The starting design is a nanobody set against a DUF192 domain-containing protein from Alphaproteobacteria.

Target: MLSVVGGLLLAVSTPQPLQAQGAPKFPTDSLTIVAAPDERHTFTVEVARTEDQRAWGLMYRRELARDHGMLFVYPRVRRVAMWMKNTFISLDMLFIGPDGRIRRIHRDAEPESRASIRSGKPVKAVLEVRAGTAARLGLEPGDRVRHPVFGGGG

Starting nanobody: QVQLVESGGGSVQAGGSLRLSCAASGQTLLIFAMGWFRQAPGKEREGVAALMIADSETYYADSVKGRFTVSLDNAKNTVYLQMNSLKPEDTALYYCAAQRGNGEPVLDPDDYNYWGQGTQVTVSA

Here is the predicted structure of the unmutated complex.
Amino acid sequence: MLSVVGGLLLAVSTPQPLQAQGAPKFPTDSLTIVAAPDERHTFTVEVARTEDQRAWGLMYRRELARDHGMLFVYPRVRRVAMWMKNTFISLDMLFIGPDGRIRRIHRDAEPESRASIRSGKPVKAVLEVRAGTAARLGLEPGDRVRHPVFGGGG
Amino acid sequence: QVQLVESGGGSVQAGGSLRLSCAASGQTLLIFAMGWFRQAPGKEREGVAALMIADSETYYADSVKGRFTVSLDNAKNTVYLQMNSLKPEDTALYYCAAQRGNGEPVLDPDDYNYWGQGTQVTVSA
């Protein structure tokens, strides 16, 4: 096990914590989920745009706030697959088309599962949020997510 | 970084078999899929077979279904391509590739980030 023994404040060159190695930085942004009949819910999201960012995703996270998530952005519209490898928190996954409309919702993804979770349809982005969010907000396919990556309509 | 090293290519008569190997090393944690691609003279590179690491789901080009089998030895970080009932049209330079990210389909070369040097397969009539 390679780990960082940090915190001695005396320049201890010990193995670093695993979570500090290889994790990319994720810029943050906001987006809005519009649930029927017109309820707006603002989320703070980390944005995964590069292949390394998307591959890392929410691995090793111990918590995710109820109004936070990760937006996976793809360079072109296509079918995608997600997994829960090394992902310890249960998630809802919203598969979102280029028009900003949710095309599929996968609820309560099982922590650490290696099964592939597929979009089924071409998408521009996937939004991962804390499990139970879709139920709490009453989200259904067809609901809109607003963010600049979804063209003019967001 | 990920390095991919192919082996097992060669010459065989039609109807014969070959087994290709591709050893992956480096930062393999983030590899989502591994696949085999081929390029014959005068043609574009095409997907042959791929395997998703997560659940070992396999994908095959129609032209090789029933004849080729892709498999993974996770302990050795090695993917194999068993090629049976080889035909002259299978003659090509075969490349191993690895995908980071979450894209589908797994047979699209544009989805693969790391590539091996290729190993030649020649099938004579």

Numbering runs sequentially along each chain, not by an antibody scheme. All structures and binding outcomes here are computed, not measured.

In the nanobody's CDR1, Leu30 rests on the target's Ala55, Trp56 and Met59, and Phe32 on its Ala81 and Trp83. CDR2 reaches the target's Trp83, Ser116 and Arg118, while CDR3 runs along its arginine-rich loop from Arg76 to Met82. Each mutant is made from, and compared with, the best design so far, called the reference.

## Positions 32 and 59

Putting tryptophan in place of Phe32 and serine in place of Tyr59 should weaken binding. No reliable pose emerges. The larger ring may crowd the target's Ala81 and Trp83, or serine may be too short to keep Tyr59's hydrogen bond to the target's Arg118.

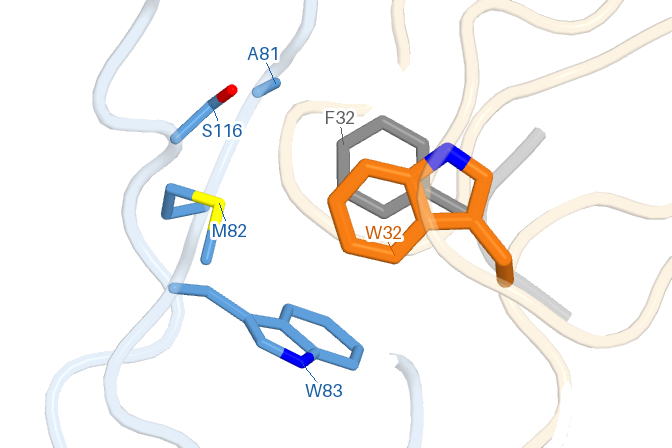
Tryptophan (orange) in place of Phe32 (gray), with the target's Ala81, Met82, Trp83 and Ser116 in blue. Dashes in these pictures mark polar contacts in a single prediction; a bond that most other predictions lack is treated as absent in the text.

## Positions 32 and 111

Methionine in place of Phe32, with tryptophan in place of Asp111, probably lowers affinity, according to the model. The pose is uncertain, but the mutant gives up both a flat packing ring and the carboxylate that pairs with the target's Arg76 and Arg78.

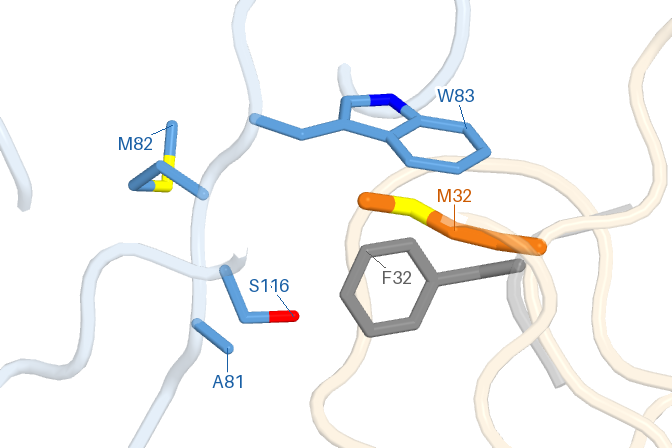
Methionine in place of Phe32, overlaid on the reference pose near the target's Ala81 and Trp83.

## Positions 32 and 101

The binder bearing leucine in place of Phe32 and glutamine in place of Gly101 is predicted to stick far worse than the reference. It cannot be placed with confidence. Leucine may fit the target's Trp83 poorly, or glutamine may lack room where glycine only grazes the target's Glu51 and Ala55.

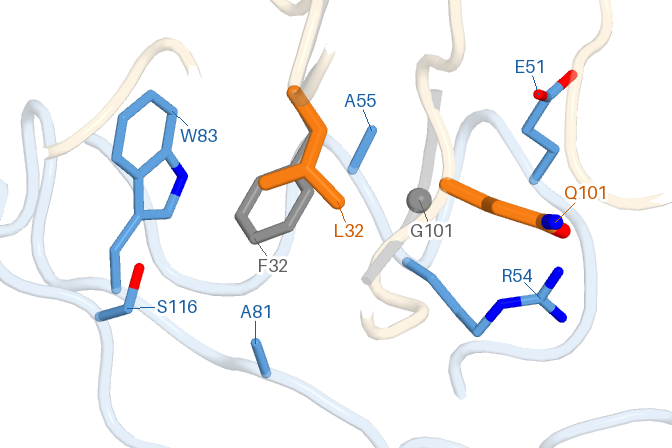
Leucine in place of Phe32 and glutamine in place of Gly101, with the target's Glu51, Ala55, Ala81 and Trp83.

## Positions 29 and 111

The predicted affinity conferred by tyrosine in place of Leu29 and asparagine in place of Asp111 falls far short of the reference's. No dependable pose shows why. Leu29 bonds to the target's Lys85 through its backbone, which tyrosine could also do, whereas neutral asparagine cannot keep Asp111's salt bridges.

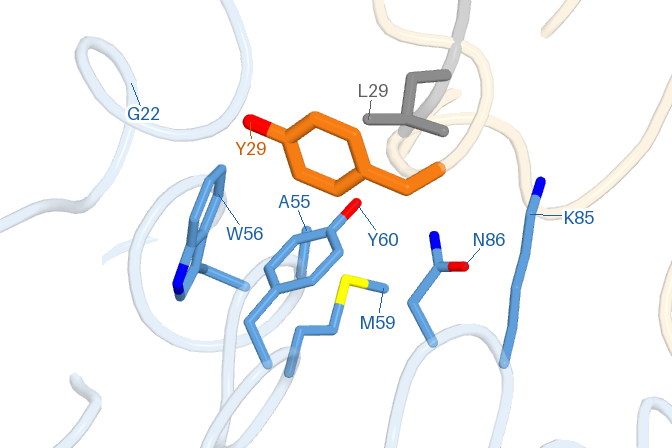
Tyrosine in place of Leu29, near the target's Trp56, Met59 and Lys85.

## Positions 30 and 54

Introducing valine in place of Leu30 and tyrosine in place of Ala54 should make binding much weaker. The placement is unresolved. Valine may fall short of the target's Ala55, Trp56 and Met59, or tyrosine may be too bulky against its Trp83.

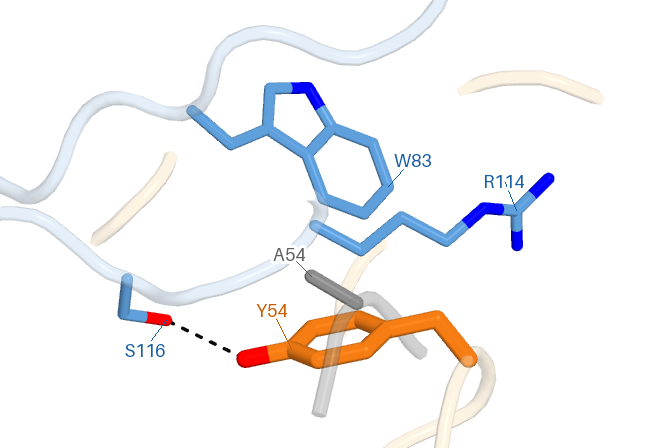
Tyrosine in place of Ala54, beside the target's Trp83, Arg114 and Ser116.

## Positions 100 and 103

By the model, leucine in place of Arg100 with tyrosine in place of Gly103 probably boosts affinity greatly. Arg100's salt bridge to the target's Asp52 disappears, and leucine makes little contact. Where Gly103 hardly met the target, however, tyrosine packs on its Tyr74 and Arg78 and hydrogen-bonds to its Arg54. The binder's Asn102 and Ala54 also gain hydrogen bonds, to the target's Tyr74 and Arg114 respectively. Filling vacant space with a ring plausibly drives the gain, though neither change is tested alone. Both enter the reference.

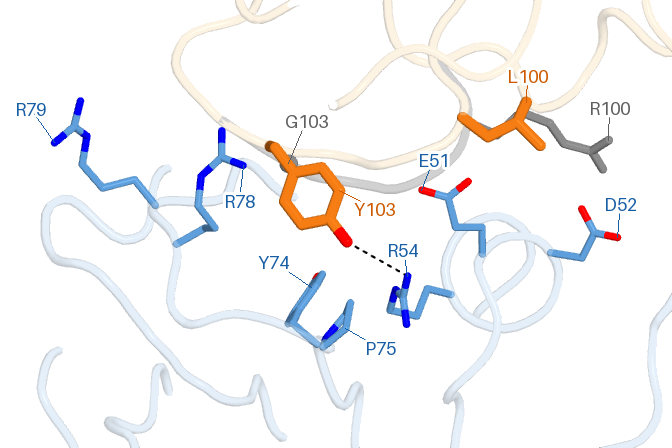
Tyrosine in place of Gly103 and leucine in place of Arg100, with the target's Asp52, Arg54, Tyr74 and Arg78.

## Positions 29 and 32

The binder with tyrosine in place of both Leu29 and Phe32 is expected to hold the target far less well than the reference. Tyr29 keeps the target's Trp56 and Lys85 but loses Met59, while Tyr32 meets its Ala81 as before. Elsewhere the binder's Ala54 lets go of the target's Arg114, suggesting that the larger side chains shift the fit.

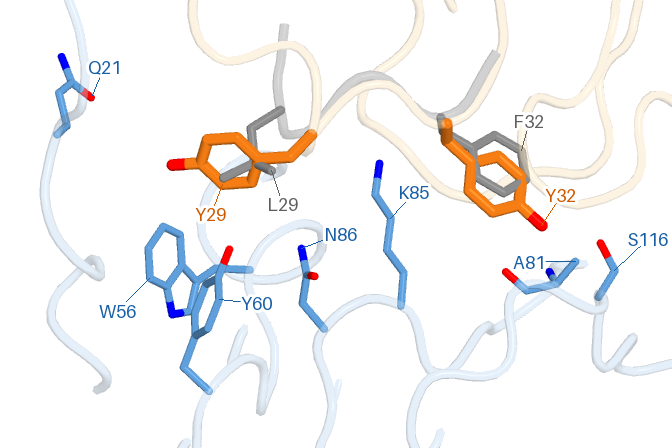
Tyrosine in place of Leu29 and Phe32, with the target's Trp56, Ala81 and Lys85.

## Positions 31 and 102

With leucine in place of Ile31 and arginine in place of Asn102, computed affinity trails that of the reference. Position 31 remains marginal. Arginine keeps the backbone pairing with the target's Ala81 and reaches its Ala55 and Trp83, but loses Asn102's packing and hydrogen bond with the target's Tyr74. The compact amide seems the better fit.

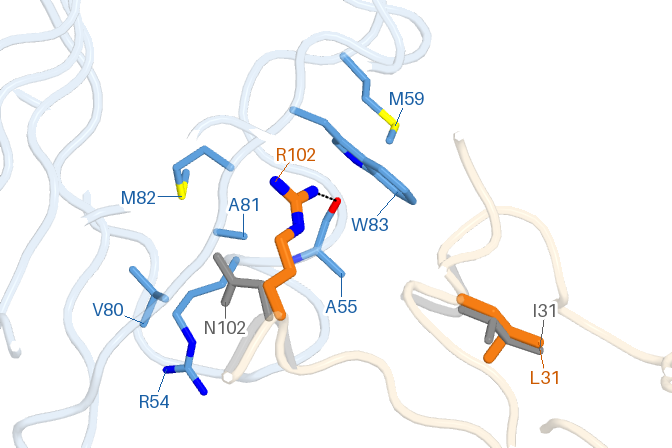
Arginine in place of Asn102 and leucine in place of Ile31, with the target's Ala55, Ala81 and Trp83.

## Positions 30 and 104

Placing tyrosine at Leu30 and aspartate at Glu104 should weaken binding sharply. Tyr30 covers the target's Ala55 and Trp56, as leucine does. Asp104 keeps the salt bridge to the target's Arg118 but trades packing on its Ala81 for Val80, and the binder's hydrogen bonds to the target's Arg78 and Arg114 go. Preserving the charge is apparently not enough.

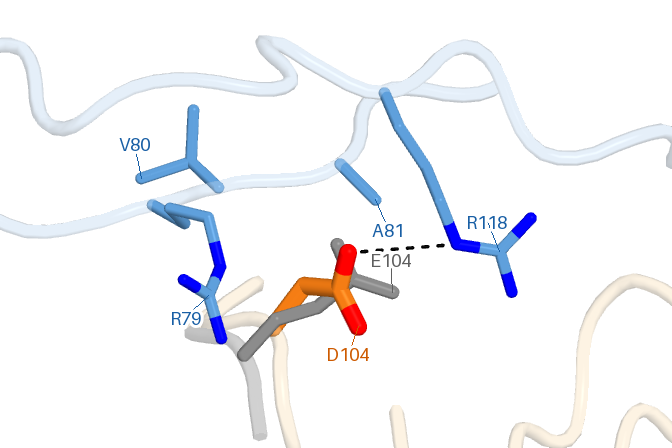
Aspartate in place of Glu104, among the target's Arg79, Val80, Ala81 and Arg118.

## Positions 101 and 108

The model suggests that serine in place of Gly101, with asparagine in place of Asp108, probably raises affinity. Serine's small hydroxyl turns a glancing contact with the target's Glu51 into a hydrogen bond, a plausible source of the gain. Position 108 only brushes the target's Arg78 either way. The binder's Tyr103 loses its bond to the target's Arg54, which therefore looks dispensable. Both changes are carried forward.

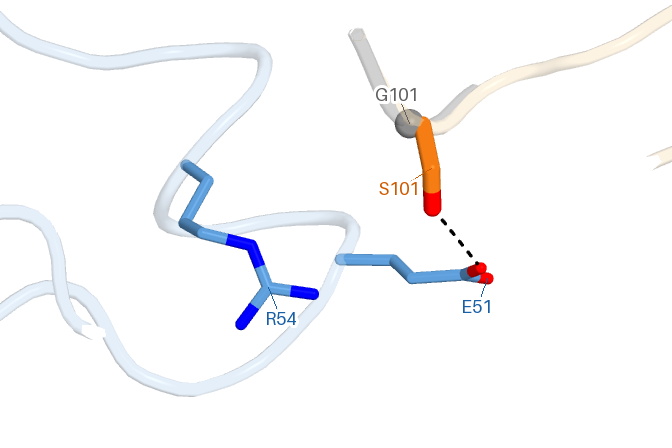
Serine in place of Gly101, beside the target's Glu51 and Arg54.

## Positions 29 and 108

The binder bearing isoleucine in place of Leu29 and glutamine in place of Asn108 is predicted to stick about as well as the reference, which is retained. Position 108 stays peripheral. Isoleucine loses Leu29's packing on the target's Trp56 and Met59 and its bond to Lys85, so those contacts may count for little.

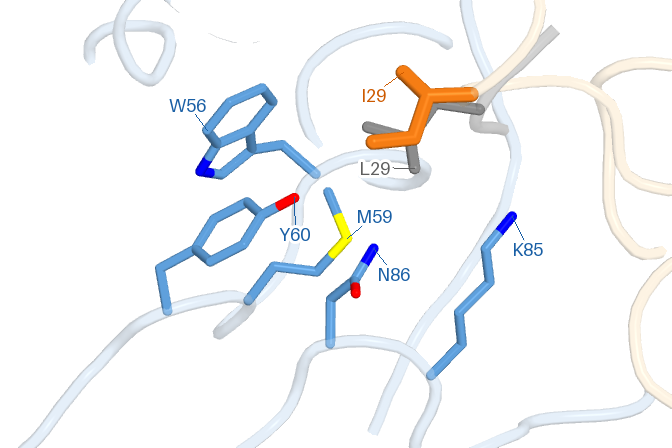
Isoleucine in place of Leu29, near the target's Trp56, Tyr60, Lys85 and Asn86.

## Positions 29 and 103

The modelled affinity conferred by glycine in place of Leu29 and arginine in place of Tyr103 lies far below the reference's. Glycine keeps only the backbone bond to the target's Lys85. Arginine forms a salt bridge with the target's Glu51 but leaves its Tyr74 and brings positive charge near its Arg54 and Arg78, where repulsion is likely. CDR2 also loses contacts with the target's Arg114.

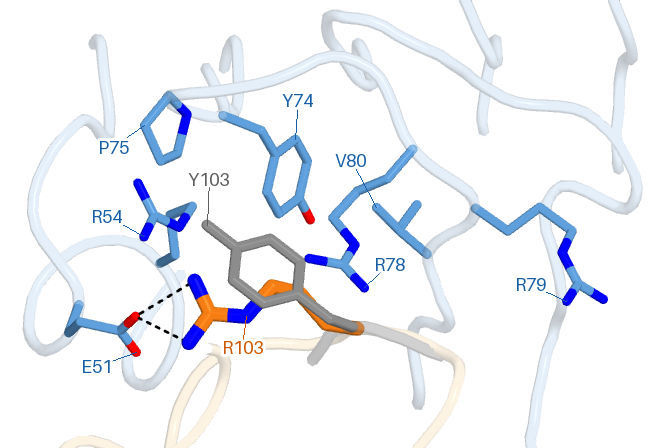
Arginine in place of Tyr103, among the target's Glu51, Arg54, Tyr74 and Arg78.

## Positions 104 and 111

Putting asparagine in place of Glu104 and leucine in place of Asp111 should make binding far weaker. No trustworthy pose results. The mutant removes the charged partners of the target's Arg118 and Arg78 together, so their separate costs are unknown.

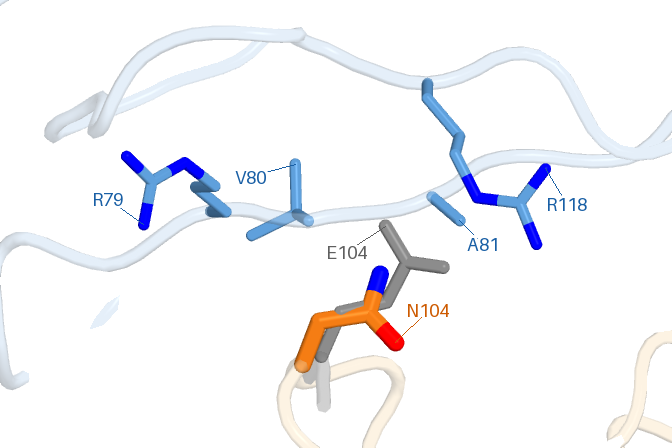
Asparagine in place of Glu104, near the target's Arg79, Ala81 and Arg118.

## Positions 101 and 103

Per the model, arginine in place of Ser101 with asparagine in place of Tyr103 probably lowers affinity steeply. The arrangement is doubtful. A long cation may not fit where serine bonds to the target's Glu51, and asparagine offers its Tyr74 and Arg78 little surface.

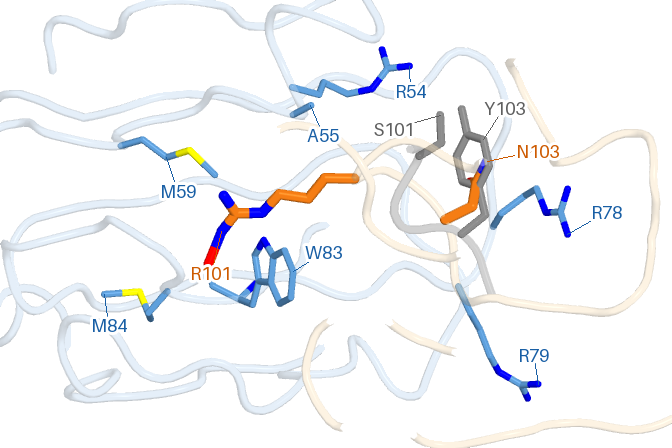
Arginine in place of Ser101 and asparagine in place of Tyr103, with the target's Arg54, Ala55 and Arg78.

## Positions 54 and 104

The binder bearing glutamate in place of Ala54 and isoleucine in place of Glu104 is predicted to stick better than the reference. Glu54 keeps alanine's contacts with the target's Trp83 and Arg114 and adds salt bridges to its Lys85 and Arg114. Ile104 forfeits the salt bridge to the target's Arg118 but keeps the backbone pairing with its Arg79 and packs on Arg79, Val80, Ala81 and Arg118. Arginine stems offer nonpolar surface, which may explain why a hydrocarbon serves here. The pair joins the reference, with the credit undivided.

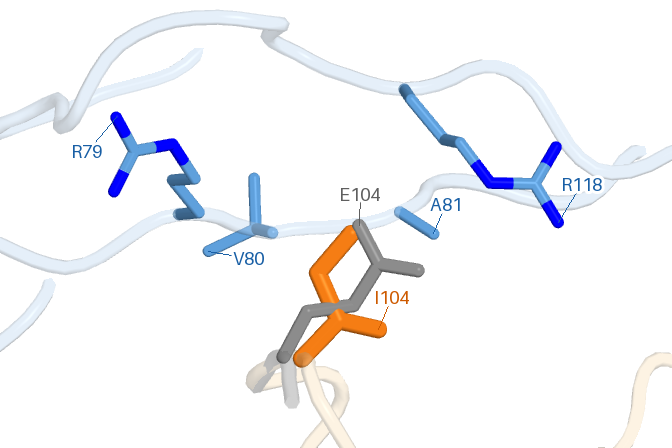
Isoleucine in place of Glu104, among the target's Arg79, Val80, Ala81 and Arg118.

## Positions 103 and 113

With leucine in place of Tyr103 and glycine in place of Asn113, expected affinity trails far behind the reference's. Leucine still meets the target's Tyr74 and Arg78 but misses its Val80, and glycine abandons Asn113's hydrogen bond to the target's Glu51. Either loss could matter.

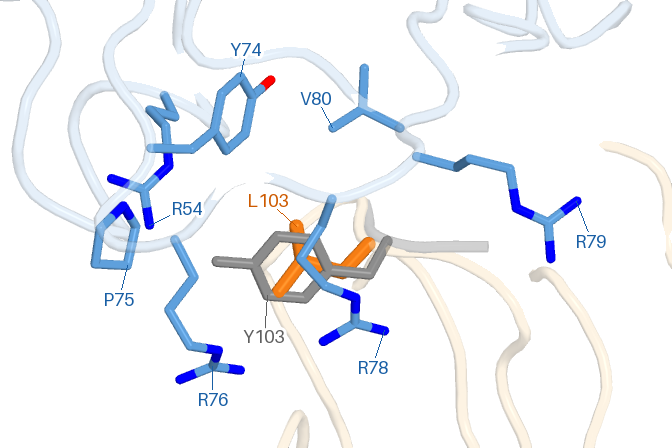
Leucine in place of Tyr103, near the target's Tyr74, Arg78 and Val80.

## Positions 30 and 55

Introducing tryptophan in place of Leu30 and asparagine in place of Asp55 should weaken binding. Despite its size, tryptophan covers only the target's Ala55 and Trp56, losing Met59. Asparagine exchanges Asp55's hydrogen bonds to the target's Ser116 for bonding to its Arg114 backbone. The binder's Asn113 also releases the target's Glu51, hinting at a wider shift.

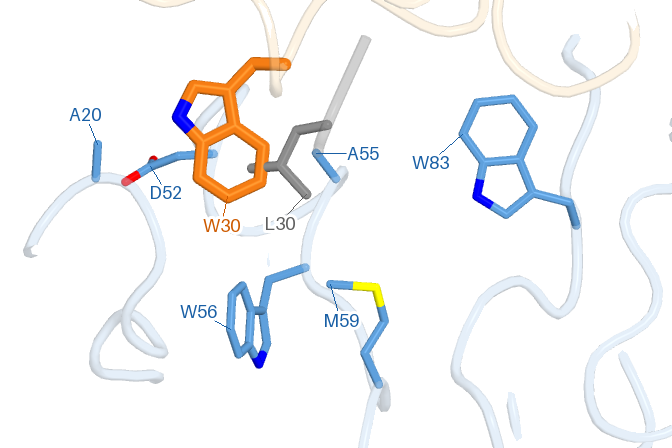
Tryptophan in place of Leu30, beside the target's Ala55, Trp56 and Met59.

## The final design

The best design carries Glu54, Leu100, Ser101, Tyr103, Ile104 and Asn108. Its interface is modelled with confidence, and its predicted binding far exceeds that of the start.

Final nanobody: QVQLVESGGGSVQAGGSLRLSCAASGQTLLIFAMGWFRQAPGKEREGVAALMIEDSETYYADSVKGRFTVSLDNAKNTVYLQMNSLKPEDTALYYCAAQLSNYIPVLNPDDYNYWGQGTQVTVSA

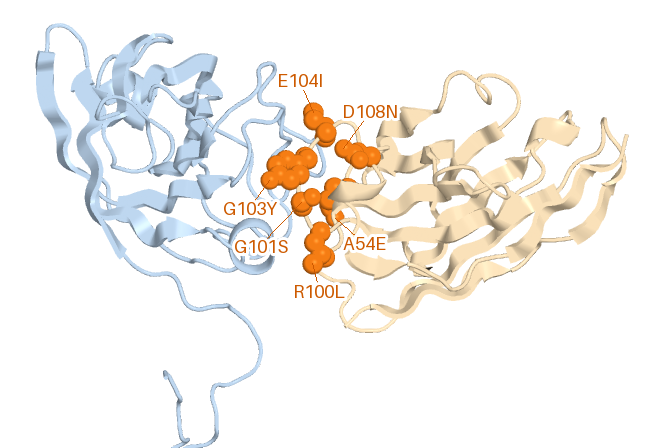
The final complex, with the target pale blue, the binder pale orange and the changed side chains as orange spheres.

## What the target wants

The predictions favor an interface centered on CDR3, though paired changes make each preference an inference. Binder position 103 suits an aromatic ring against the target's Tyr74, Arg78 and Val80. Position 102 suits a compact amide bonding to the target's Tyr74 and Ala81, and position 104 a side chain that packs between its Ala81 and Arg118, with no charge required. Small polar groups at 101 and 113 suit the target's Glu51.

Acidic side chains are favored at binder position 54, facing the target's Lys85 and Arg114, at 111, facing its Arg78, and at 55, facing its Ser116. In CDR1, the predictions favor keeping Leu30 and Phe32 on the target's nonpolar patches, while 29 accepts leucine or isoleucine and 108 either amide. They discourage arginine at 101 to 103, short polar side chains at 104, removing the charge at 111, and larger aromatic rings in CDR1.